# Tuning a minibinder against a Euzebya protein

The target is a carboxypeptidase regulatory-like domain-containing protein from Euzebya, and the sequence used here may represent one domain of it.

Target sequence: MKDLTDDQLLAVLGEALRLSEPVPDAVRDMARGALAWRTIDAELAAITSDSAVEGLVGVRGTAVARTVLFTAGEVEVELTVASTTTDAEGRSRLTLSGQVVPEARVSVRIQHREGETLVTSDEFGAFAAVDVPRGPARVLLDLPDGPVVTEAVTL

Its binding site combines a helical stretch with neighboring strands and loops, presenting nonpolar side chains alongside charged ones. The binder is a helical miniprotein of 75 residues.

Starting binder sequence: SKEVIKKLLKSEAFQELAKKNKAIGDFKKALEEDDIEPVIEFFQSPAGRIFFDALEIYNPELFEPLLDRIKEILQ

In silico complex, binder last:
């Protein structure tokens, strides 16, 4: 058994972008993008609130954990940057916590420049992901009524 | 440069997506015909947001030239 269509599409993309050997990271990144386009039929959860835009007041020096809310119909997704650490290479690594409402135990894919982080929400709809890179990210949820994907947010 | 956009148009993955999704199909045709208004409409649609978000995350080399041109149009 094989995924014939995906293999053919990757080969065509590689040929169209083929300029040198070995396979560059840009070609690999495009192949991931092509596969991710399969979510194009998902319902979009738009940003409805982002504390980085609304609530960063310079009056006090205390940082507030960034929280972003997304909405698709009756579905709400909350995403919070719970902490930030630095790895051995000096890169920021984020810990995210999230909540889906109405509560459900579902697969959650956090898509980012390094690929995706797969987690499962608990029975109350809560989820967490560690070791997420900075940069644009989005959340894909396999809800009972169909897939929902959030707008990308730069973390 | 314009070579990145040609690579998108030649992509079999993009061509298949365009056949299955009307919004992607209209966008592909708009790129081929250099027709600005359907590009703007796509960028503002839910399908467009999903598409450009995927490019932003996974293919920034494709994303940046497209976004720059859309920004110029919207001025």
């Amino acid at each position: 058994m094989k995924d014939l269509t995906d293999d053919q599409l990757l080969a065509v993309l590689g040929e169209a972008l083929r300029l040198s050997e070995p396979v560059p990271d840009a070609v690999r990144d495009m192949a991931r993008g092509a596969l991710a386009w399969r979510t194009i039929d998902a319902e979009l959860a738009a940003i409805t609130s982002d504390s980085a835009v609304e609530g960063l007041v310079g009056v006090r020096g205390t940082a507030v954990a960034r929280t972003v809310l997304f909405t698709a119909g009756e579905v709400e997704v909350e995403l919070t940057v719970a902490s930030t650490t630095t790895d051995a290479e000096g890169r920021s690594r984020l810990t995210l916590s999230g909540q889906v409402v109405p509560e459900a135990r579902v697969s959650v894919r956090i898509q980012h420049r390094e690929g995706e982080t797969l987690v499962t929400s608990d029975e109350f709809g809560a989820f967490a992901a560690v070791d997420v890179p900075r940069g644009p990210a989005r959340v894909l949820l396999d809800l009972p009524d169909g897939p929902v994907v959030t707008e990308a947010v730069t973390l | 440069s314009k070579e990145v956009i040609k690579k998108l148009l030649k992509s079999e993955a993009f061509q298949e997506l365009a056949k299955k999704n009307k919004a992607i199909g209209d966008f592909k045709k708009a790129l081929e015909e250099d027709d600005i208004e359907p590009v703007i409409e796509f960028f503002q649609s839910p399908a467009g947001r999903i598409f450009f978000d995927a490019l932003e995350i996974y293919n920034p080399e494709l994303f940046e030239p497209l976004l720059d041109r859309i920004k110029e149009i919207l001025q």

At the start, binder helix 5 supplies most of the interface, meeting target residues that include Trp37, Ile40, Leu44, Pro136, Arg138, Glu151 and Ala152. Binder helices 2 and 3 add contacts around target Trp37 and Ile40.

Each candidate carries one replacement and is compared with the current lead, the best design so far. Every structure, gain, loss and tie described here is computed rather than measured.

## 1. R49E

Q: What happens when R49E reverses a charge in binder helix 5?

A: The candidate comes out far behind in the prediction, and the starting design remains the current lead. Binder Arg49 lies against target Leu44 and Glu151, whereas the glutamate version cannot be placed reliably on the target. Repulsion between the new carboxylate and target Glu151 is a likely cause.

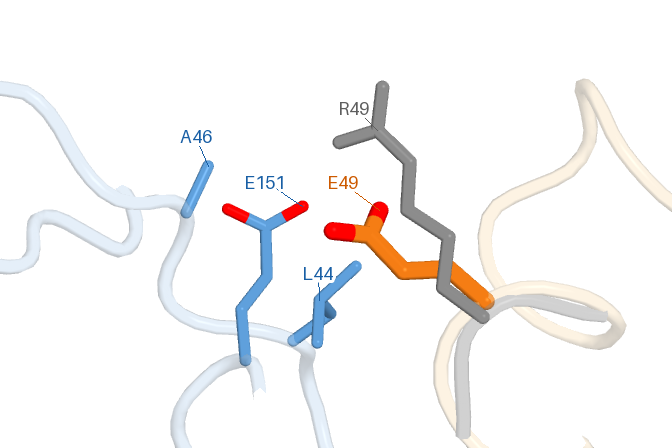
R49E is overlaid on the earlier pose near target Leu44 and Glu151, with the old side chain gray, the new one orange and target residues blue. These views use one predicted model apiece and draw its polar contacts as dashes; the description keeps to bonds found in a majority of the models.

## 2. F14M

Q: How does F14M, which trades an aromatic ring for a flexible chain in binder helix 2, fare?

A: It comes out behind in the prediction and is dropped. Neither side chain keeps a steady hold on the target at this stage, so direct contacts do not explain the result. The binder does shift, perhaps because the ring helps position its helices.

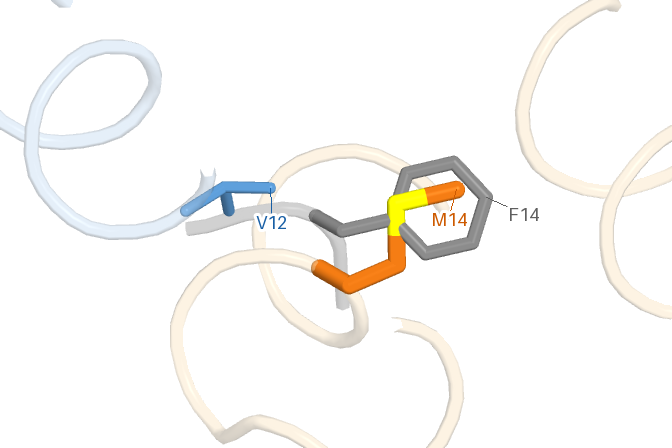
F14M is shown near target Val12, with the old binder overlaid on the new pose.

## 3. I50W

Q: I50W enlarges a nonpolar side chain in binder helix 5. What follows?

A: The prediction puts this candidate far behind, so isoleucine stays. Binder Ile50 nestles among target Thr39, Ile40, Leu44 and Val149, and its backbone hydrogen-bonds to target Arg138. With tryptophan, no dependable binding arrangement emerges. The broad, rigid indole probably cannot fit a space that suits a compact, branched side chain.

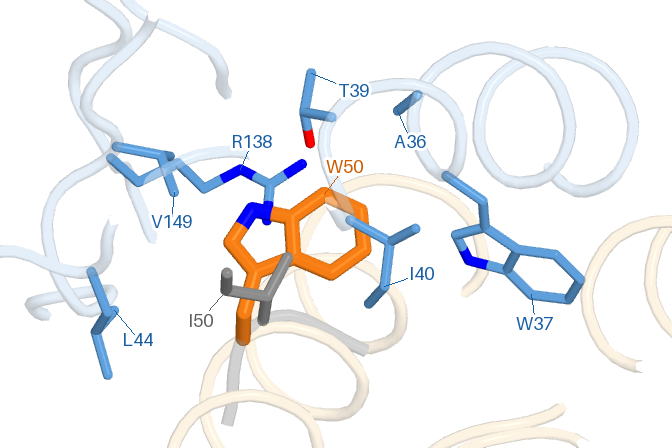
I50W is overlaid on the earlier pose among target Thr39, Ile40, Leu44, Arg138 and Val149.

## 4. I24V

Q: What is the effect of I24V, which trims one carbon from a side chain in binder helix 3?

A: This candidate comes out ahead in the prediction and becomes the current lead. Valine keeps the contact that isoleucine makes with target Ile40, and elsewhere binder Ser11 gains a hydrogen bond to target Asp29. The smaller side chain may let the binder settle more comfortably while preserving its nonpolar contact.

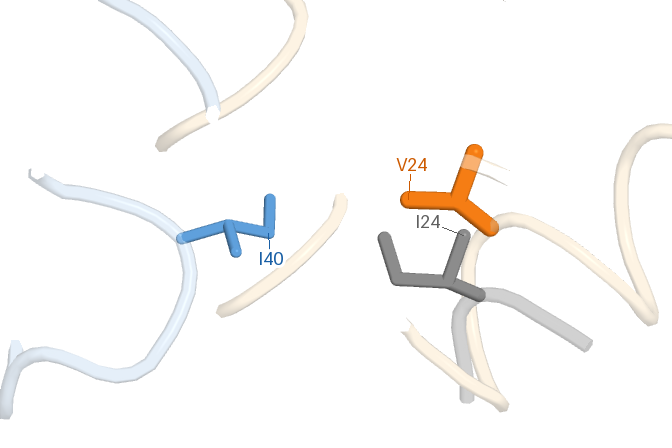
I24V is shown beside target Ile40.

## 5. L17F

Q: Where does L17F, which brings an aromatic ring into binder helix 2, leave the design?

A: It leaves the design behind in the prediction, and leucine is retained. Binder Leu17 touches both Trp37 and Ile40 of the target. Phenylalanine keeps only the tryptophan contact, and the binder moves. Leucine's branched shape seems better suited than a flat ring to bridging these two residues.

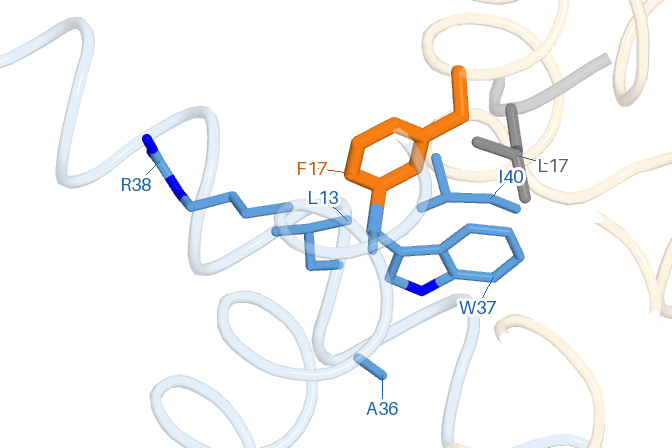
L17F is shown with target Ala36, Trp37, Arg38 and Ile40.

## 6. E56L

Q: E56L makes an acidic position in binder helix 5 nonpolar. How does it compare?

A: The candidate comes out behind in the prediction and is set aside. Both side chains rest against target Pro136, but with leucine the binder shifts and its Ser11 loses the hydrogen bond to target Asp29. The added hydrophobicity brings no new partner, and this position may prefer a polar side chain that stays hydrated.

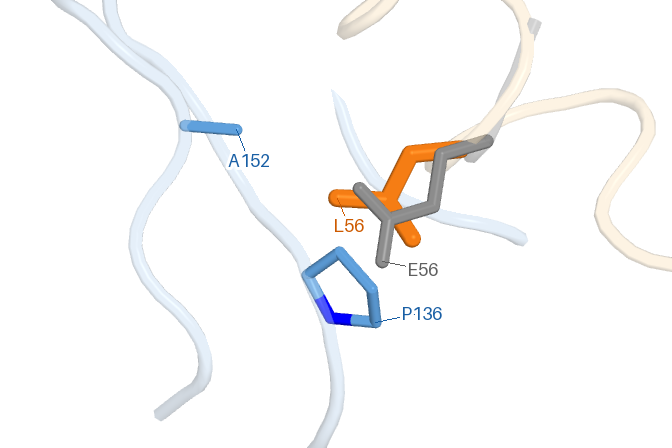
E56L is shown near target Pro136 and Ala152, with the old binder overlaid on the new pose.

## 7. F51A

Q: What comes of removing a ring from binder helix 5 with F51A?

A: In the prediction it comes out far behind, so phenylalanine stays. In the current lead, binder Phe51 only grazes target Ile40. After the replacement the binder repositions, bringing its Ala51 and Phe14 against target Trp37 and its Ala47 against target Ile40. Meanwhile, binder Ser11 loses its bond to target Asp29, and binder Tyr58 leaves target Leu35. The ring plausibly supports the shape of the binding face, a role its light direct contact would hide.

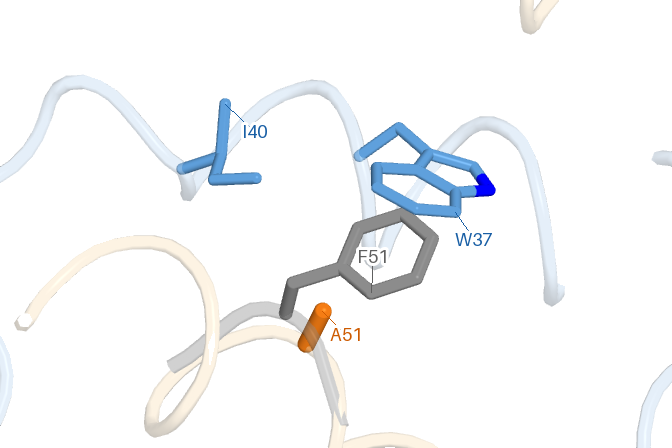
F51A is shown near target Trp37 and Ile40, with the old binder overlaid on the new pose.

## 8. D53I

Q: How does the design respond when D53I puts a branched hydrocarbon in place of an acid in binder helix 5?

A: It comes out far behind in the prediction, and the current lead stands. Binder Asp53 sits against target Ala152 and hydrogen-bonds to its backbone. An isoleucine side chain cannot form that bond, which may be why this candidate finds no convincing placement on the target.

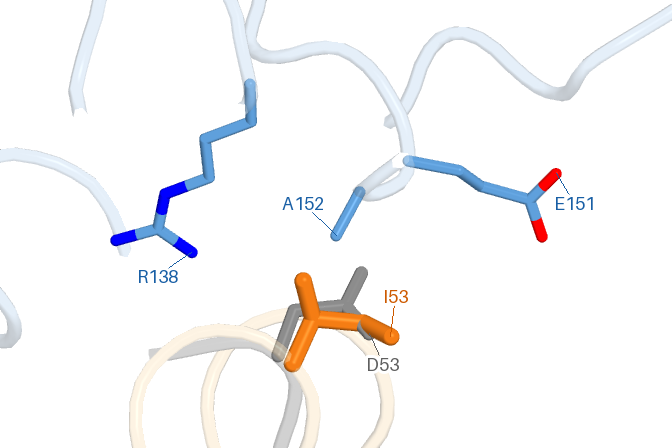
D53I is overlaid on the earlier pose near target Arg138, Glu151 and Ala152.

## 9. A47K

Q: A47K adds a long, positively charged side chain to binder helix 5. What is the result?

A: The candidate comes out ahead in the prediction, so the current lead now carries I24V and A47K. Alanine merely brushes target Ile40, while lysine lies along it, hydrogen-bonds to its backbone and forms a salt bridge with target Asp41.

Elsewhere, binder Ala13 meets target Trp37, and the backbones of binder Glu56 and Ile57 bond to target Arg113. Binder Asn21 loses contact with target Ile40, and binder Tyr58 loses a backbone bond to target Arg32. The benefit could come from lysine's own contacts or from this wider adjustment.

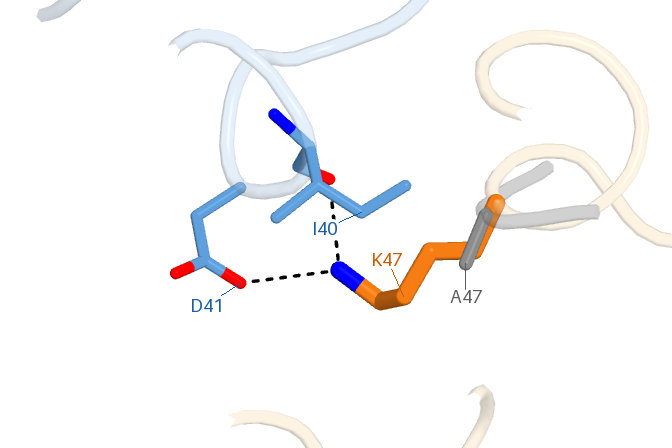
A47K is shown beside target Ile40 and Asp41.

## 10. D53E

Q: What happens when D53E keeps the charge at this helix 5 position of the binder but lengthens the side chain?

A: The longer acid comes out behind in the prediction and is not kept. It preserves the hydrogen bond to the backbone of target Ala152 but approaches the like charge of target Glu151. The binder also loses its Ala13 contact with target Trp37 and its backbone bonds to target Arg113. Together with D53I, this suggests a need for a hydrogen-bond acceptor short enough to avoid the neighboring acid.

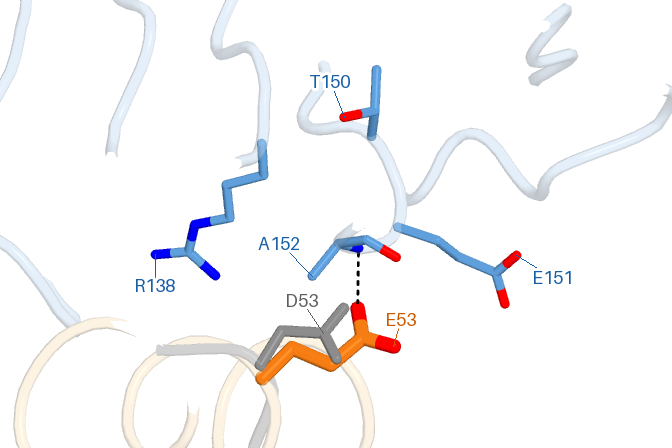
D53E is shown with target Arg138, Glu151 and Ala152.

## 11. A54G

Q: How does A54G, which removes a methyl group from binder helix 5, turn out?

A: It comes out ahead in the prediction and joins I24V and A47K in the current lead. Alanine presses on target Ala36, whereas glycine only skims target Ala36 and Arg138. Binder Tyr58 now contacts target His112 and bonds to its backbone. Target Arg32 gains a hydrogen bond from binder Asn59 while losing a salt bridge with binder Glu61. Glycine usually costs helix stability, but here the extra room may let nearby residues seat better.

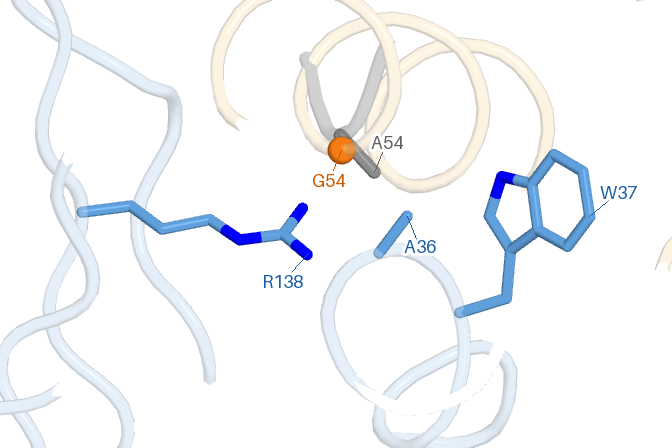
A54G is shown with target Ala36, Trp37 and Arg138.

## 12. K47G

Q: K47G strips the recently added side chain from binder helix 5. Where does this candidate land?

A: It comes out about level in the prediction, and the current lead keeps lysine. The salt bridge to target Asp41 disappears, leaving glycine in faint contact with target Ile40. That bridge therefore appears dispensable, at least with A54G present, and the earlier gain from A47K cannot safely be credited to charge pairing alone.

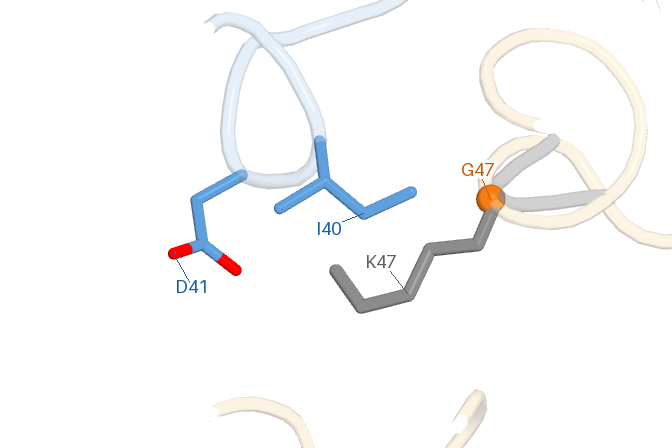
K47G is shown beside target Ile40 and Asp41.

## 13. R49K

Q: What does R49K, an exchange of one basic residue for another in binder helix 5, do?

A: The two designs come out roughly even in the prediction, so arginine stays. Lysine still touches target Leu44 and Glu151, though it lacks the salt bridge that arginine now makes with the latter. Binder Glu12 also gains contact with target Met30. Set beside R49E, this suggests that a compatible charge matters more than one particular salt bridge.

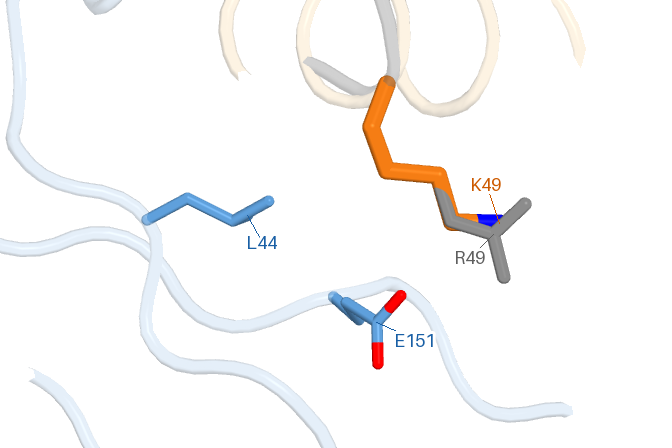
R49K is shown beside target Leu44 and Glu151.

## 14. E56K

Q: How does the charge reversal E56K in binder helix 5 fare?

A: The prediction is essentially unchanged, and glutamate is retained. Lysine maintains contact with target Pro136, although target Arg113 loses its bonds to the backbone of binder positions 56 and 57 and its contact with binder Pro60. Since either charge is tolerated while leucine falls behind on an earlier lead, polarity may count for more here than the sign of the charge.

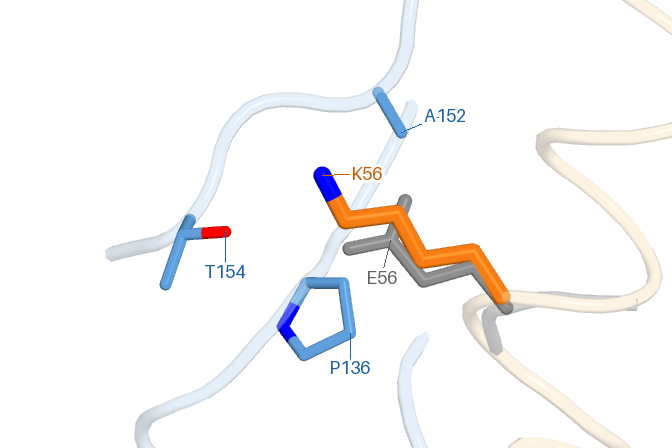
E56K is shown with target Pro136, Ala152 and Thr154.

## 15. E12Q

Q: E12Q turns an acid into a neutral amide in binder helix 2. What is the effect?

A: This candidate comes out about level in the prediction and is not carried forward. Both residues bond to target Asp29 through their own backbone, which probably makes the side chain less important. Glutamine adds a contact with target Met30 without evident benefit.

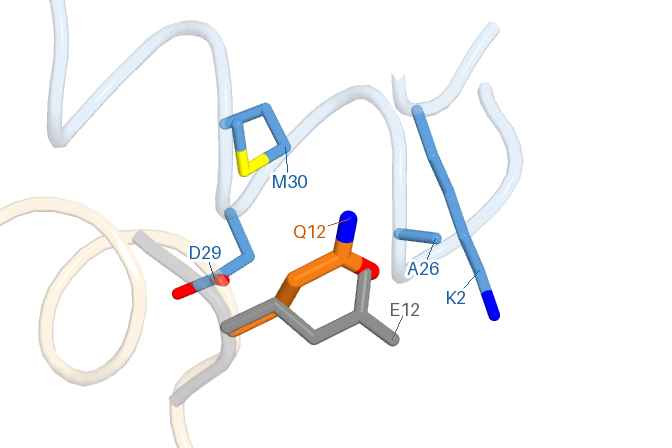
E12Q is shown with target Ala26, Asp29 and Met30.

## 16. N59R

Q: What follows when N59R places a positive charge in the loop after binder helix 5?

A: The prediction gives a near tie, leaving the current lead in place. Binder Asn59 touches and hydrogen-bonds to target Arg32. Arginine gives up that bond and brings a like charge close, but forms a salt bridge with target Asp29, while binder Glu61 regains its bridge to target Arg32. These gains and costs may cancel.

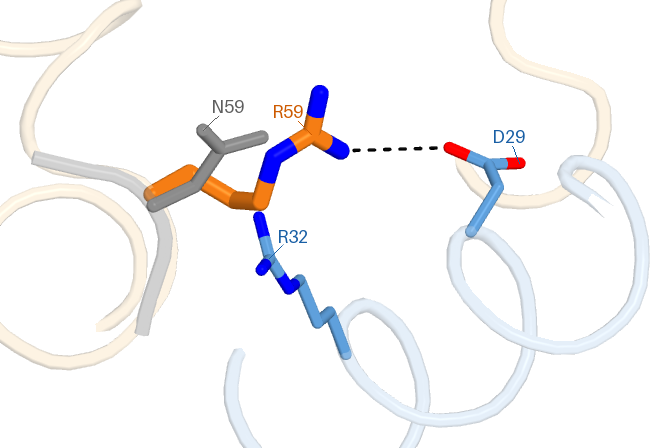
N59R is shown beside target Asp29 and Arg32.

## The resulting design

The best design overall is candidate 11, which combines I24V, A47K and A54G. It comes out far ahead of the start in the prediction, with a confidently modelled interface.

Final binder sequence: SKEVIKKLLKSEAFQELAKKNKAVGDFKKALEEDDIEPVIEFFQSPKGRIFFDGLEIYNPELFEPLLDRIKEILQ

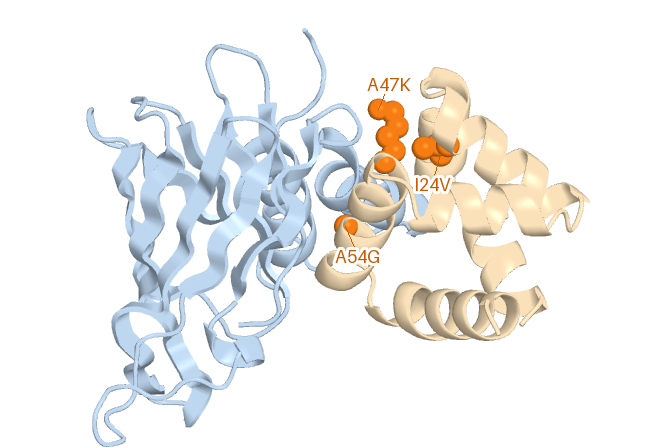
The whole final complex is shown with the target pale blue, the binder pale orange and the side chains that differ from the start as orange spheres.

## What this target wants from a binder

The predictions favor a closely fitted nonpolar face over target Trp37, Ile40 and Leu44. On the binder, that means leucine at 17, valine at 24 and isoleucine at 50, supported by phenylalanines at 14 and 51. Glycine is favored over alanine at binder position 54, opposite target Ala36. Binder Ile57 and Tyr58 extend the interface around target Gln111 and His112, though no replacement tests them.

Near target Glu151 and Ala152, the predictions favor a short aspartate at binder position 53 and either arginine or lysine at 49. Lysine is preferred to alanine at binder position 47, although glycine does about as well in the final design. Binder positions 12, 56 and 59 tolerate the polar alternatives tried.

For predicted binding, the changes to avoid are bulky rings at binder positions 17 and 50, loss of the rings at 14 and 51, the nonpolar replacements tried at 53 and 56, and glutamate at 49 or 53, close to target Glu151.